Designing a minibinder against a Luteibacter YraN family protein

The target is a YraN family protein from Luteibacter, or possibly one domain of it. Its binding site is one face of a helix together with neighbouring strands and a loop.

Target sequence: MHENIRSTLARRVIGDRYEDAARLYLEDHGLRFVRANFLCRFGEVDLVMLEREVLVFIEVRYRRSGSYGGALASVTKAKQQRLISTAHVWFAAHPWDAGRPCRFDVMAFEGDTVEWVRGAFDA

Starting binder, 65 residues: MSAFFSSSSPDLRRQAERLLRRKRRRGYPPGVAIGLIALRISFSDLSYSEKREFVRFALAAARRQ

Predicted structure:
Amino acid sequence: MHENIRSTLARRVIGDRYEDAARLYLEDHGLRFVRANFLCRFGEVDLVMLEREVLVFIEVRYRRSGSYGGALASVTKAKQQRLISTAHVWFAAHPWDAGRPCRFDVMAFEGDTVEWVRGAFDA
Amino acid sequence: MSAFFSSSSPDLRRQAERLLRRKRRRGYPPGVAIGLIALRISFSDLSYSEKREFVRFALAAARRQ
Repeated sequence: MHENIRSTLARRVIGDRYEDAARLYLEDHGLRFVRANFLCRFGEVDLVMLEREVLVFIEVRYRRSGSYGGALASVTKAKQQRLISTAHVWFAAHPWDAGRPCRFDVMAFEGDTVEWVRGAFDA
Repeated sequence: MSAFFSSSSPDLRRQAERLLRRKRRRGYPPGVAIGLIALRISFSDLSYSEKREFVRFALAAARRQ
């Protein structure tokens, strides 16, 4: 039981580092930070950022193992739907953003590969 | 096992440029190199503002090359 709690905390710390890495990278490429780890009952968005007028919802992916798939593996349809639902909650909670265009990006780290996929899927 | 990085700005720039040169020498495209550098520095004990400055120095150096 204690090992499960510590294992979960260790995975969270590692995930936070990859989210920080994604944020650092994207800020260097002109995006502005709005929120990390926006959580609602439908899911979580790892990063919310702005590129000019566009509100960008970002999924950060990482894998140390090369067992299956590449760094560019698609976000599943189920995860896409959860991200879309979470974005709707964002706009309901932030009415001043309601007129903004939005998009969904993926920032992926695997081994020595790094990829930023702009507009990875449509809402 | 944290990465050793100086917190002073001139030292951060030198370290970022050195790390970029190492990644470039391994043949990584500039965008990949910057992403790997951002990942490396995210695990350091530097403050977020220092990490951001580090990655900015790396990007500036990459654009000069």

On the target helix, Tyr18, Ala21, Leu24 and Tyr25 form a largely nonpolar patch, bordered by Arg17, Asp20, Arg23, Glu27, Asp28 and His29. Strand residues Phe109 and Val114 and loop residue Asp112 extend the site. The binder meets it mainly with helices 2 and 3.

Every structure and outcome here is computed, not measured. Each variant is made from, and compared with, the best design so far, called the incumbent.

Problem: What does L59Y, in binder helix 3, do to the starting design?

Solution: It is predicted to be harmless but no help, so leucine stays. Tyrosine rests against target Asp28 just as leucine does, and the larger ring finds no additional partner.

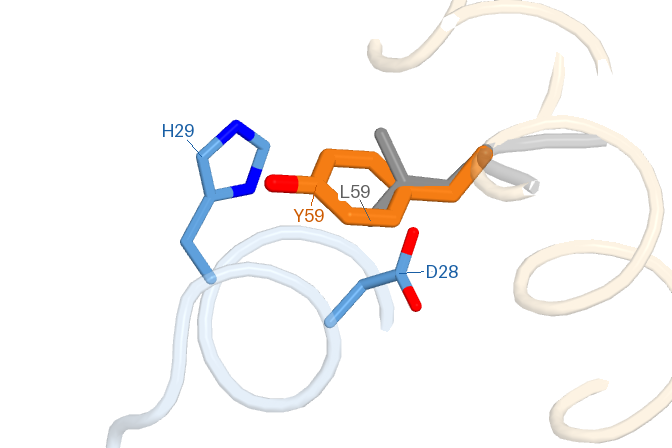
L59Y beside target Asp28 and His29, with the old side chain gray, the new one orange and target residues blue. Only one of the repeated predictions is pictured each time, with dashes for its possible hydrogen bonds; the description keeps to bonds found in a majority of the models.

Problem: How does S42Q, in binder helix 2, fare?

Solution: It comes out far behind in the prediction. Binder Ser42 lies against target Asp20 and Ala21 and hydrogen-bonds to the backbone of Arg17. With glutamine, the binder cannot be placed reliably. The helices probably approach too closely here for a long side chain.

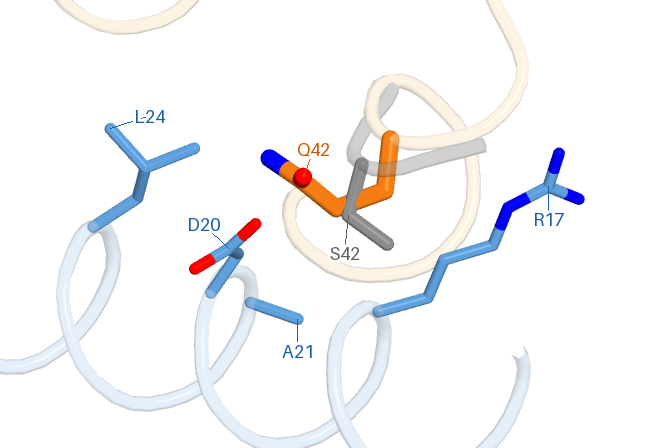
S42Q with target Arg17, Asp20, Ala21 and Leu24.

Problem: What follows from A38F, which puts an aromatic ring on helix 2?

Solution: The substitution is predicted to be very harmful. Binder Ala38 meets target Ala21, whereas the variant has no dependable docking position. Two alanines in contact imply a narrow gap, which a ring may be unable to enter without shifting the binder.

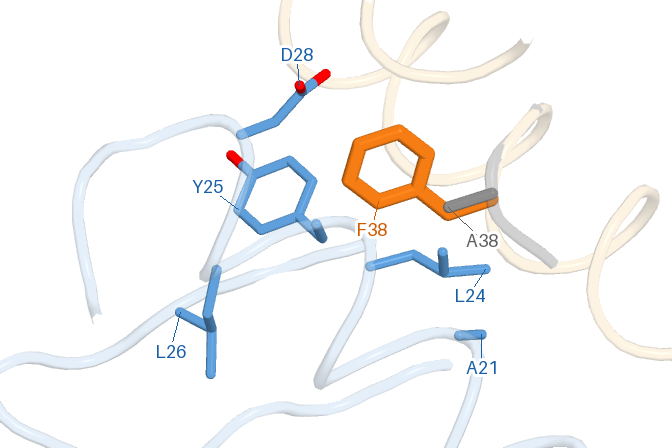
A38F laid onto the incumbent's pose, near target Ala21, Leu24, Tyr25 and Asp28.

Problem: Does I41L, an exchange of isomers in helix 2, matter?

Solution: Yes, the variant falls far behind in the prediction. Either side chain only grazes target Leu24. Elsewhere, binder Ser42 gains contact with target Arg17, while binder Val55 loses Leu24. Altered branching might change how the binder's helices fit together, but the contacts do not explain so large a loss.

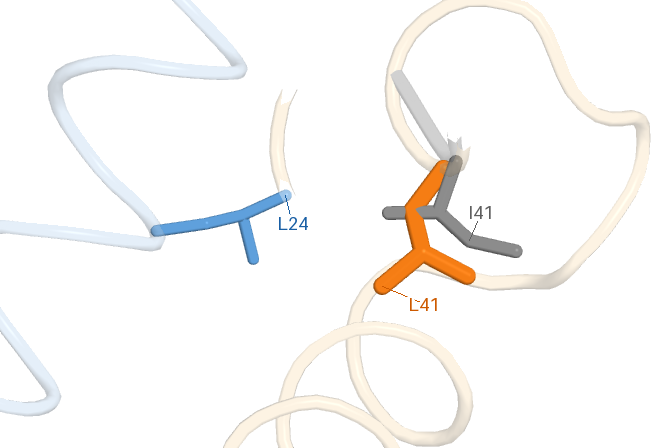
I41L next to target Leu24.

Problem: What is the effect of a positive charge on helix 3, through L59K?

Solution: The prediction is about level, and the incumbent stays. Lysine keeps leucine's contact with target Asp28 and adds a salt bridge to it. Other contacts come and go: target Leu24, for instance, gains binder Ala38 and loses Val55. The bridge may only repay the cost of drawing charged groups out of water.

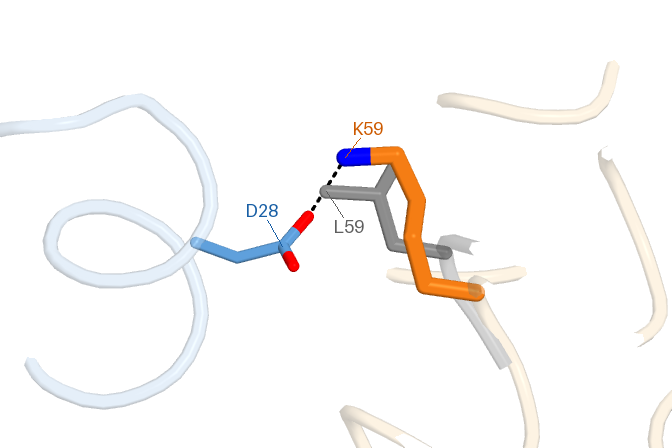
L59K next to target Asp28.

Problem: How does R56N, also in helix 3, compare with the incumbent?

Solution: It is predicted to be strongly harmful. Binder Arg56 only brushes target Asp28, and asparagine has no lasting contact. Although binder Asp45 gains a salt bridge to target Arg17, binder Tyr28 and Ile34 lose target Asp112 and Tyr25, respectively. Arginine's charge may help orient the binder over this acidic surface.

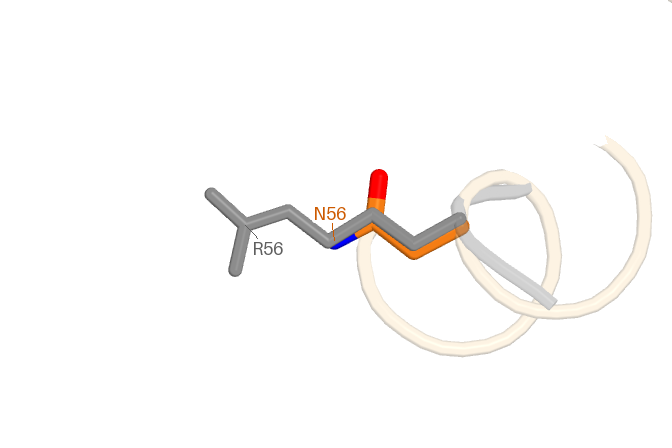
R56N, with the old binder laid onto the new pose and no target residue near enough to draw.

Problem: What happens when R40A+S42A+K51R+L59R changes helices 2 and 3 together?

Solution: The variant comes out far behind in the prediction. Binder Arg51 replaces a lysine near the like-charged target Arg17 and forms a salt bridge to Asp20, while binder Arg59 forms one to Asp28. Binder Ala42 lacks serine's hydrogen bond, and position 40 has no steady contact before or after. Binder Ile34 loses its packing with target Tyr25, as does Arg52 with Glu27. No single substitution can be blamed, but new salt bridges evidently do not guarantee a gain.

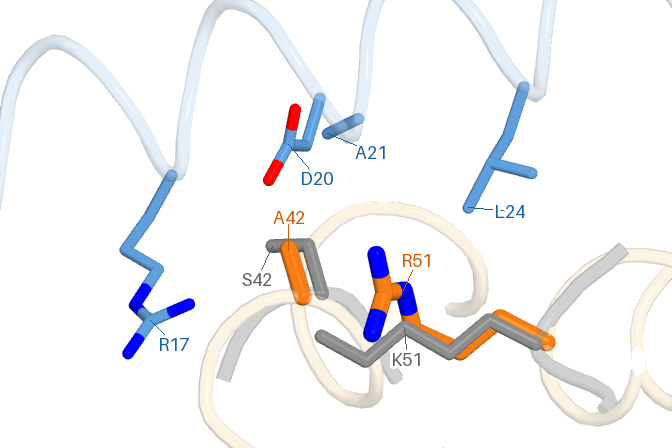
S42A and K51R with target Arg17, Asp20, Ala21 and Leu24.

Problem: What does an acidic side chain do in helix 2, as I41E?

Solution: It is predicted to be very harmful. Binder Ile41 has only a glancing contact with target Leu24, yet glutamate leaves the complex uncertain. Together with the leucine result, this suggests that isoleucine's particular nonpolar shape supports the binder's own packing.

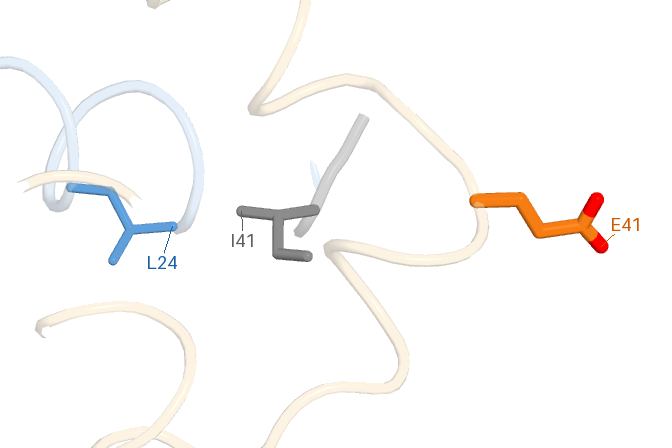
I41E laid onto the incumbent's pose, beside target Leu24.

Problem: Where does G31N+I34T+F43L+Y48D, spanning helices 2 and 3, leave the design?

Solution: Far behind in the prediction, with no trustworthy placement. In the incumbent, Gly31 skims target Tyr25, Ile34 rests on it, Phe43 covers Arg17 and Tyr18, and Tyr48 hydrogen-bonds to Arg23 and Glu27. Removing both rings and putting an acid near target Glu27 are plausible costs, though their effects cannot be separated.

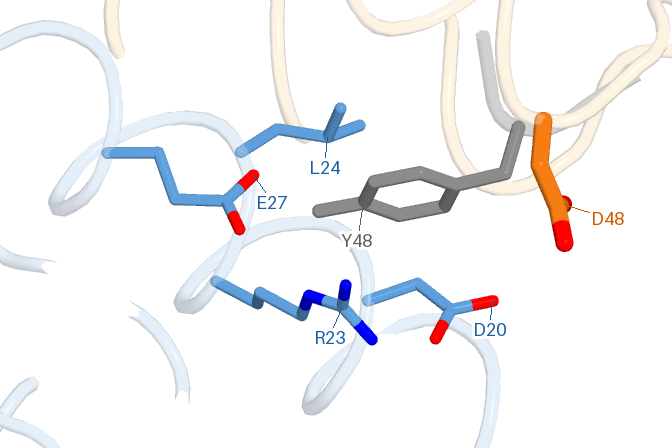
Y48D laid onto the incumbent's pose, with target Asp20, Arg23, Leu24 and Glu27.

Problem: How does L39M, one nonpolar residue for another in helix 2, turn out?

Solution: It is predicted to be highly harmful. Binder Leu39 nestles among target Tyr18, Ala21 and Phe109. Methionine keeps the aromatic partners but loses Ala21, so branched leucine probably fills this hollow better than a flexible, unbranched chain.

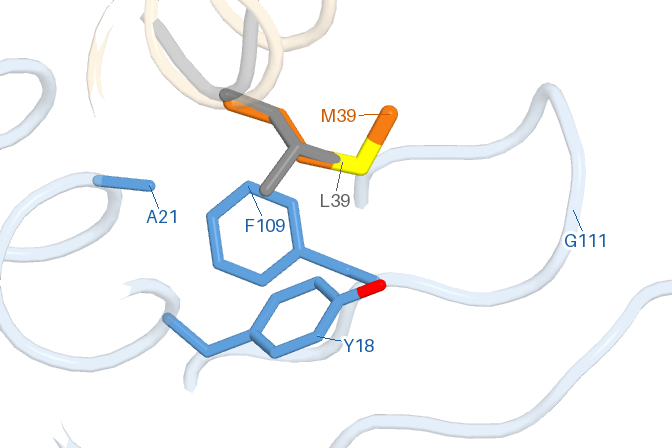
L39M among target Tyr18, Ala21, Phe109 and Gly111.

Problem: What comes of G35K in helix 2?

Solution: The variant drops far behind in the prediction. Binder Gly35 lightly touches target Tyr25, Phe109 and Val114, and with lysine no convincing complex emerges. Glycine's lack of a side chain may be what lets the helix lie close to these nonpolar groups.

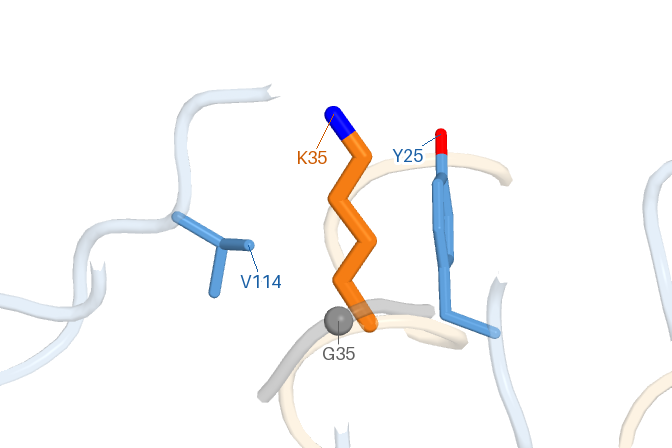
G35K with target Tyr25 and Val114.

Problem: How does the design respond to V55K in helix 3?

Solution: The substitution is predicted to be very harmful. Binder Val55 sits against target Leu24 and Asp28, while the variant's position is unresolved. Lysine could in principle pair with the aspartate, but its length and charge probably fit poorly beside the leucine.

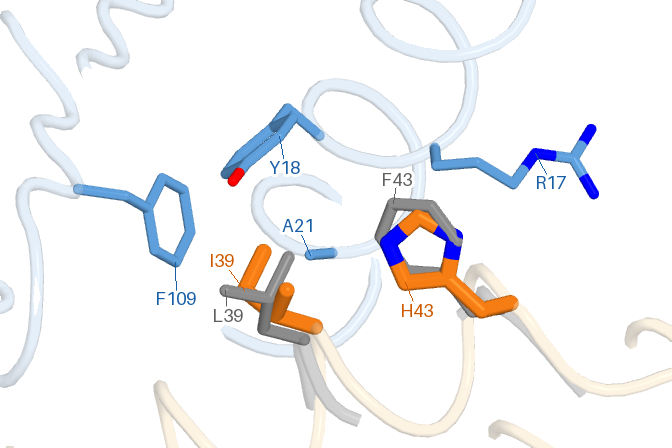
V55K with target Leu24, Tyr25 and Asp28.

Problem: What is the result of Y28M+L39I+I41L+F43H, in helix 2 and the loop before it?

Solution: It comes out far behind in the prediction and cannot be docked with confidence. The substitutions affect binder Tyr28, which hydrogen-bonds to target Asp112, and binder Leu39 and Phe43, which both lean on target Tyr18. I41L is already very harmful alone, so the share of the others is unknown.

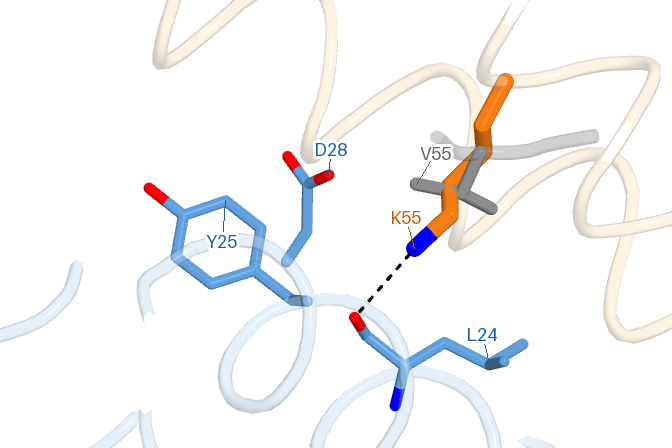
L39I and F43H laid onto the incumbent's pose, with target Arg17, Tyr18, Ala21 and Phe109.

Problem: What does Y48L do in helix 3?

Solution: It is predicted to be strongly harmful. Binder Tyr48 lies across target Arg23, Leu24 and Glu27, hydrogen-bonding to the charged pair. Leucine scarcely reaches Arg23 and Leu24, and binder Arg52 ends up near the like charge of Arg23. This spot appears to need tyrosine's combination of reach, flat surface and hydroxyl group.

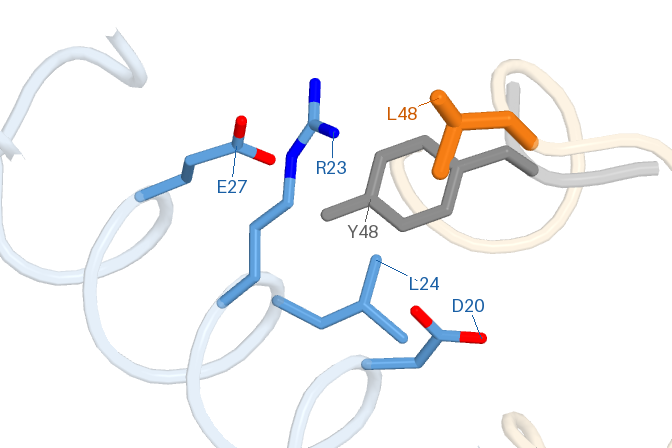
Y48L with target Asp20, Arg23, Leu24 and Glu27.

Problem: How does S42A, in helix 2, fare on its own?

Solution: It comes out ahead in the prediction and becomes the incumbent. Like serine, binder Ala42 fits against target Asp20 and Ala21. The hydroxyl's bond to the backbone of target Arg17 is gone, but alanine's own backbone hydrogen-bonds to that residue. Alanine favors helices and is easier to bury, which may explain the gain. Its presence in an earlier losing combination shows how a group can conceal a useful substitution.

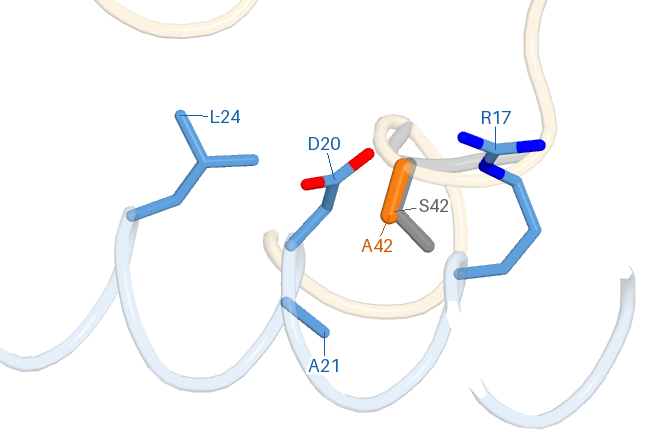
S42A with target Arg17, Asp20, Ala21 and Leu24.

Problem: What does Y28K+L36F+A38F+V55L, spread over the loop and helices 2 and 3, do to this incumbent?

Solution: The set is predicted to be very harmful. Binder Lys28 gives up tyrosine's hold on target Asp112, and Phe36 keeps Asp112 but loses Val114. Binder Phe38 presses on target Leu24, Tyr25 and Asp28 instead of Ala21, while position 55 moves from Asp28 to Leu24. Binder Leu39 and Leu59 also lose target Ala21 and Asp28, respectively. The added bulk may collectively lift the binder out of its close fit.

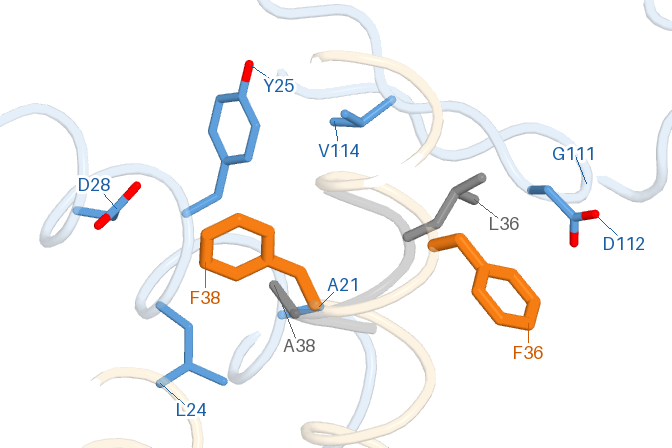
A38F and L36F with target residues including Ala21, Tyr25, Asp112 and Val114.

Problem: How does G31D+V32S+I37V+L59H, across helices 2 and 3, compare?

Solution: It is predicted to be helpful, and all four substitutions join Ala42 in the new incumbent. Where glycine hardly met target Tyr25, binder Asp31 hydrogen-bonds to Tyr25 and His29. Binder His59 keeps leucine's contact with target Asp28 and adds a hydrogen bond. Binder Ser32, like valine, only skims target Val114, and position 37 still has no lasting contact. The new polar bonds are a likely source of the gain, but no variant isolates them.

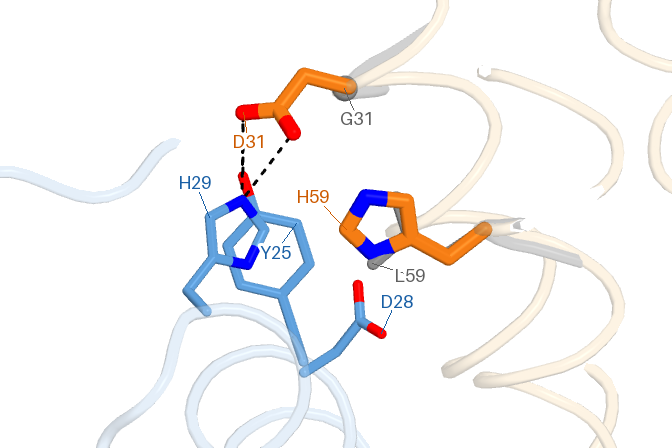
G31D and L59H with target Tyr25, Asp28 and His29.

Problem: What happens when A42G removes a methyl group from helix 2?

Solution: The variant lands far behind in the prediction. Binder Ala42 sits against target Asp20 and Ala21, whereas glycine yields no reliable arrangement. It probably leaves a gap and loosens the helix. Of the four residues seen here, alanine seems to match the space best.

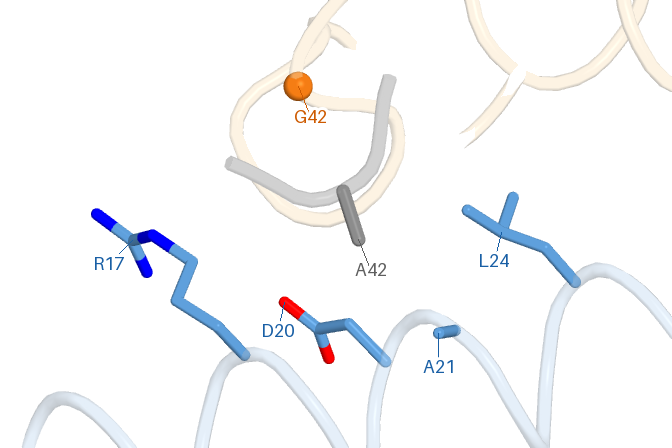
A42G laid onto the incumbent's pose, with target Arg17, Asp20, Ala21 and Leu24.

Problem: What is the effect of A38R in helix 2?

Solution: It is predicted to be harmful, so alanine stays. In this incumbent, Ala38 lightly touches target Ala21, Leu24 and Tyr25. Arginine stretches over Leu24 and Tyr25 to form a salt bridge with Asp28, and binder Asp45 and Lys51 gain bridges to target Arg17 and Asp20. However, binder Tyr28 loses target Asp112, and Asp31 loses its bond to target Tyr25. As with phenylalanine, bulk here may displace the binder.

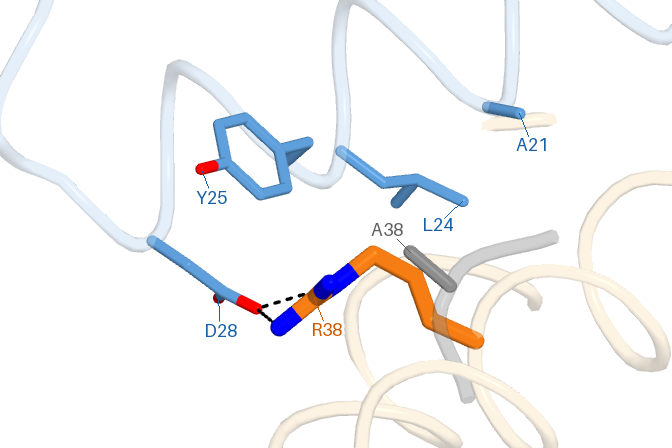
A38R with target Ala21, Leu24, Tyr25 and Asp28.

The best design overall carries G31D+V32S+I37V+S42A+L59H. It comes out ahead of the starting design in the prediction, and its interface is modelled with confidence.

Final binder: MSAFFSSSSPDLRRQAERLLRRKRRRGYPPDSAIGLVALRIAFSDLSYSEKREFVRFAHAAARRQ

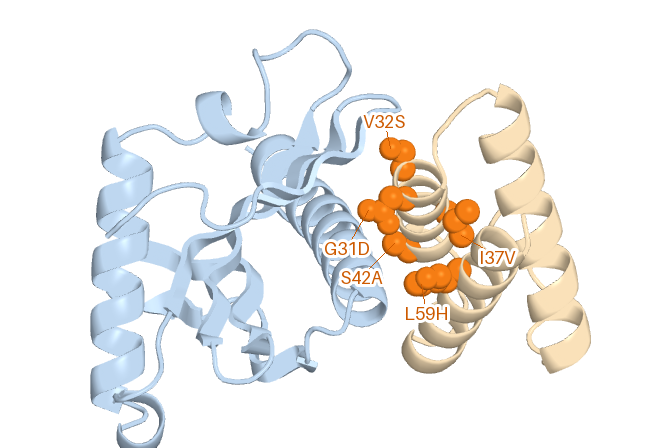
The final complex, with the target pale blue, the binder pale orange and side chains that differ from the start as orange spheres.

The predictions favor a binder whose helix 2 lies close against the target. That means small residues at binder positions 35, 38 and 42, with glycine at the first and alanine at the others. Beside them, binder Leu39 fits among target Tyr18, Ala21 and Phe109, Phe43 covers Arg17 and Tyr18, and Leu36 meets Asp112 and Val114. On helix 3, the predictions favor tyrosine at 48, bonding to target Arg23 and Glu27, and compact, nonpolar valine at 55.

Around this core, the favored design supplies polar partners: binder Tyr28 for target Asp112, Asp31 for Tyr25 and His29, Arg52 for Glu27, and His59 for Asp28. Position 59 also tolerates leucine, tyrosine or lysine. The predictions argue against bulk at 35, 38 or 42, glycine at 42, methionine at 39, leucine at 48 and lysine at 55. They also discourage replacing binder Ile41 or Arg56 merely because each makes little target contact, and adding salt bridges at the expense of existing packing and hydrogen bonds.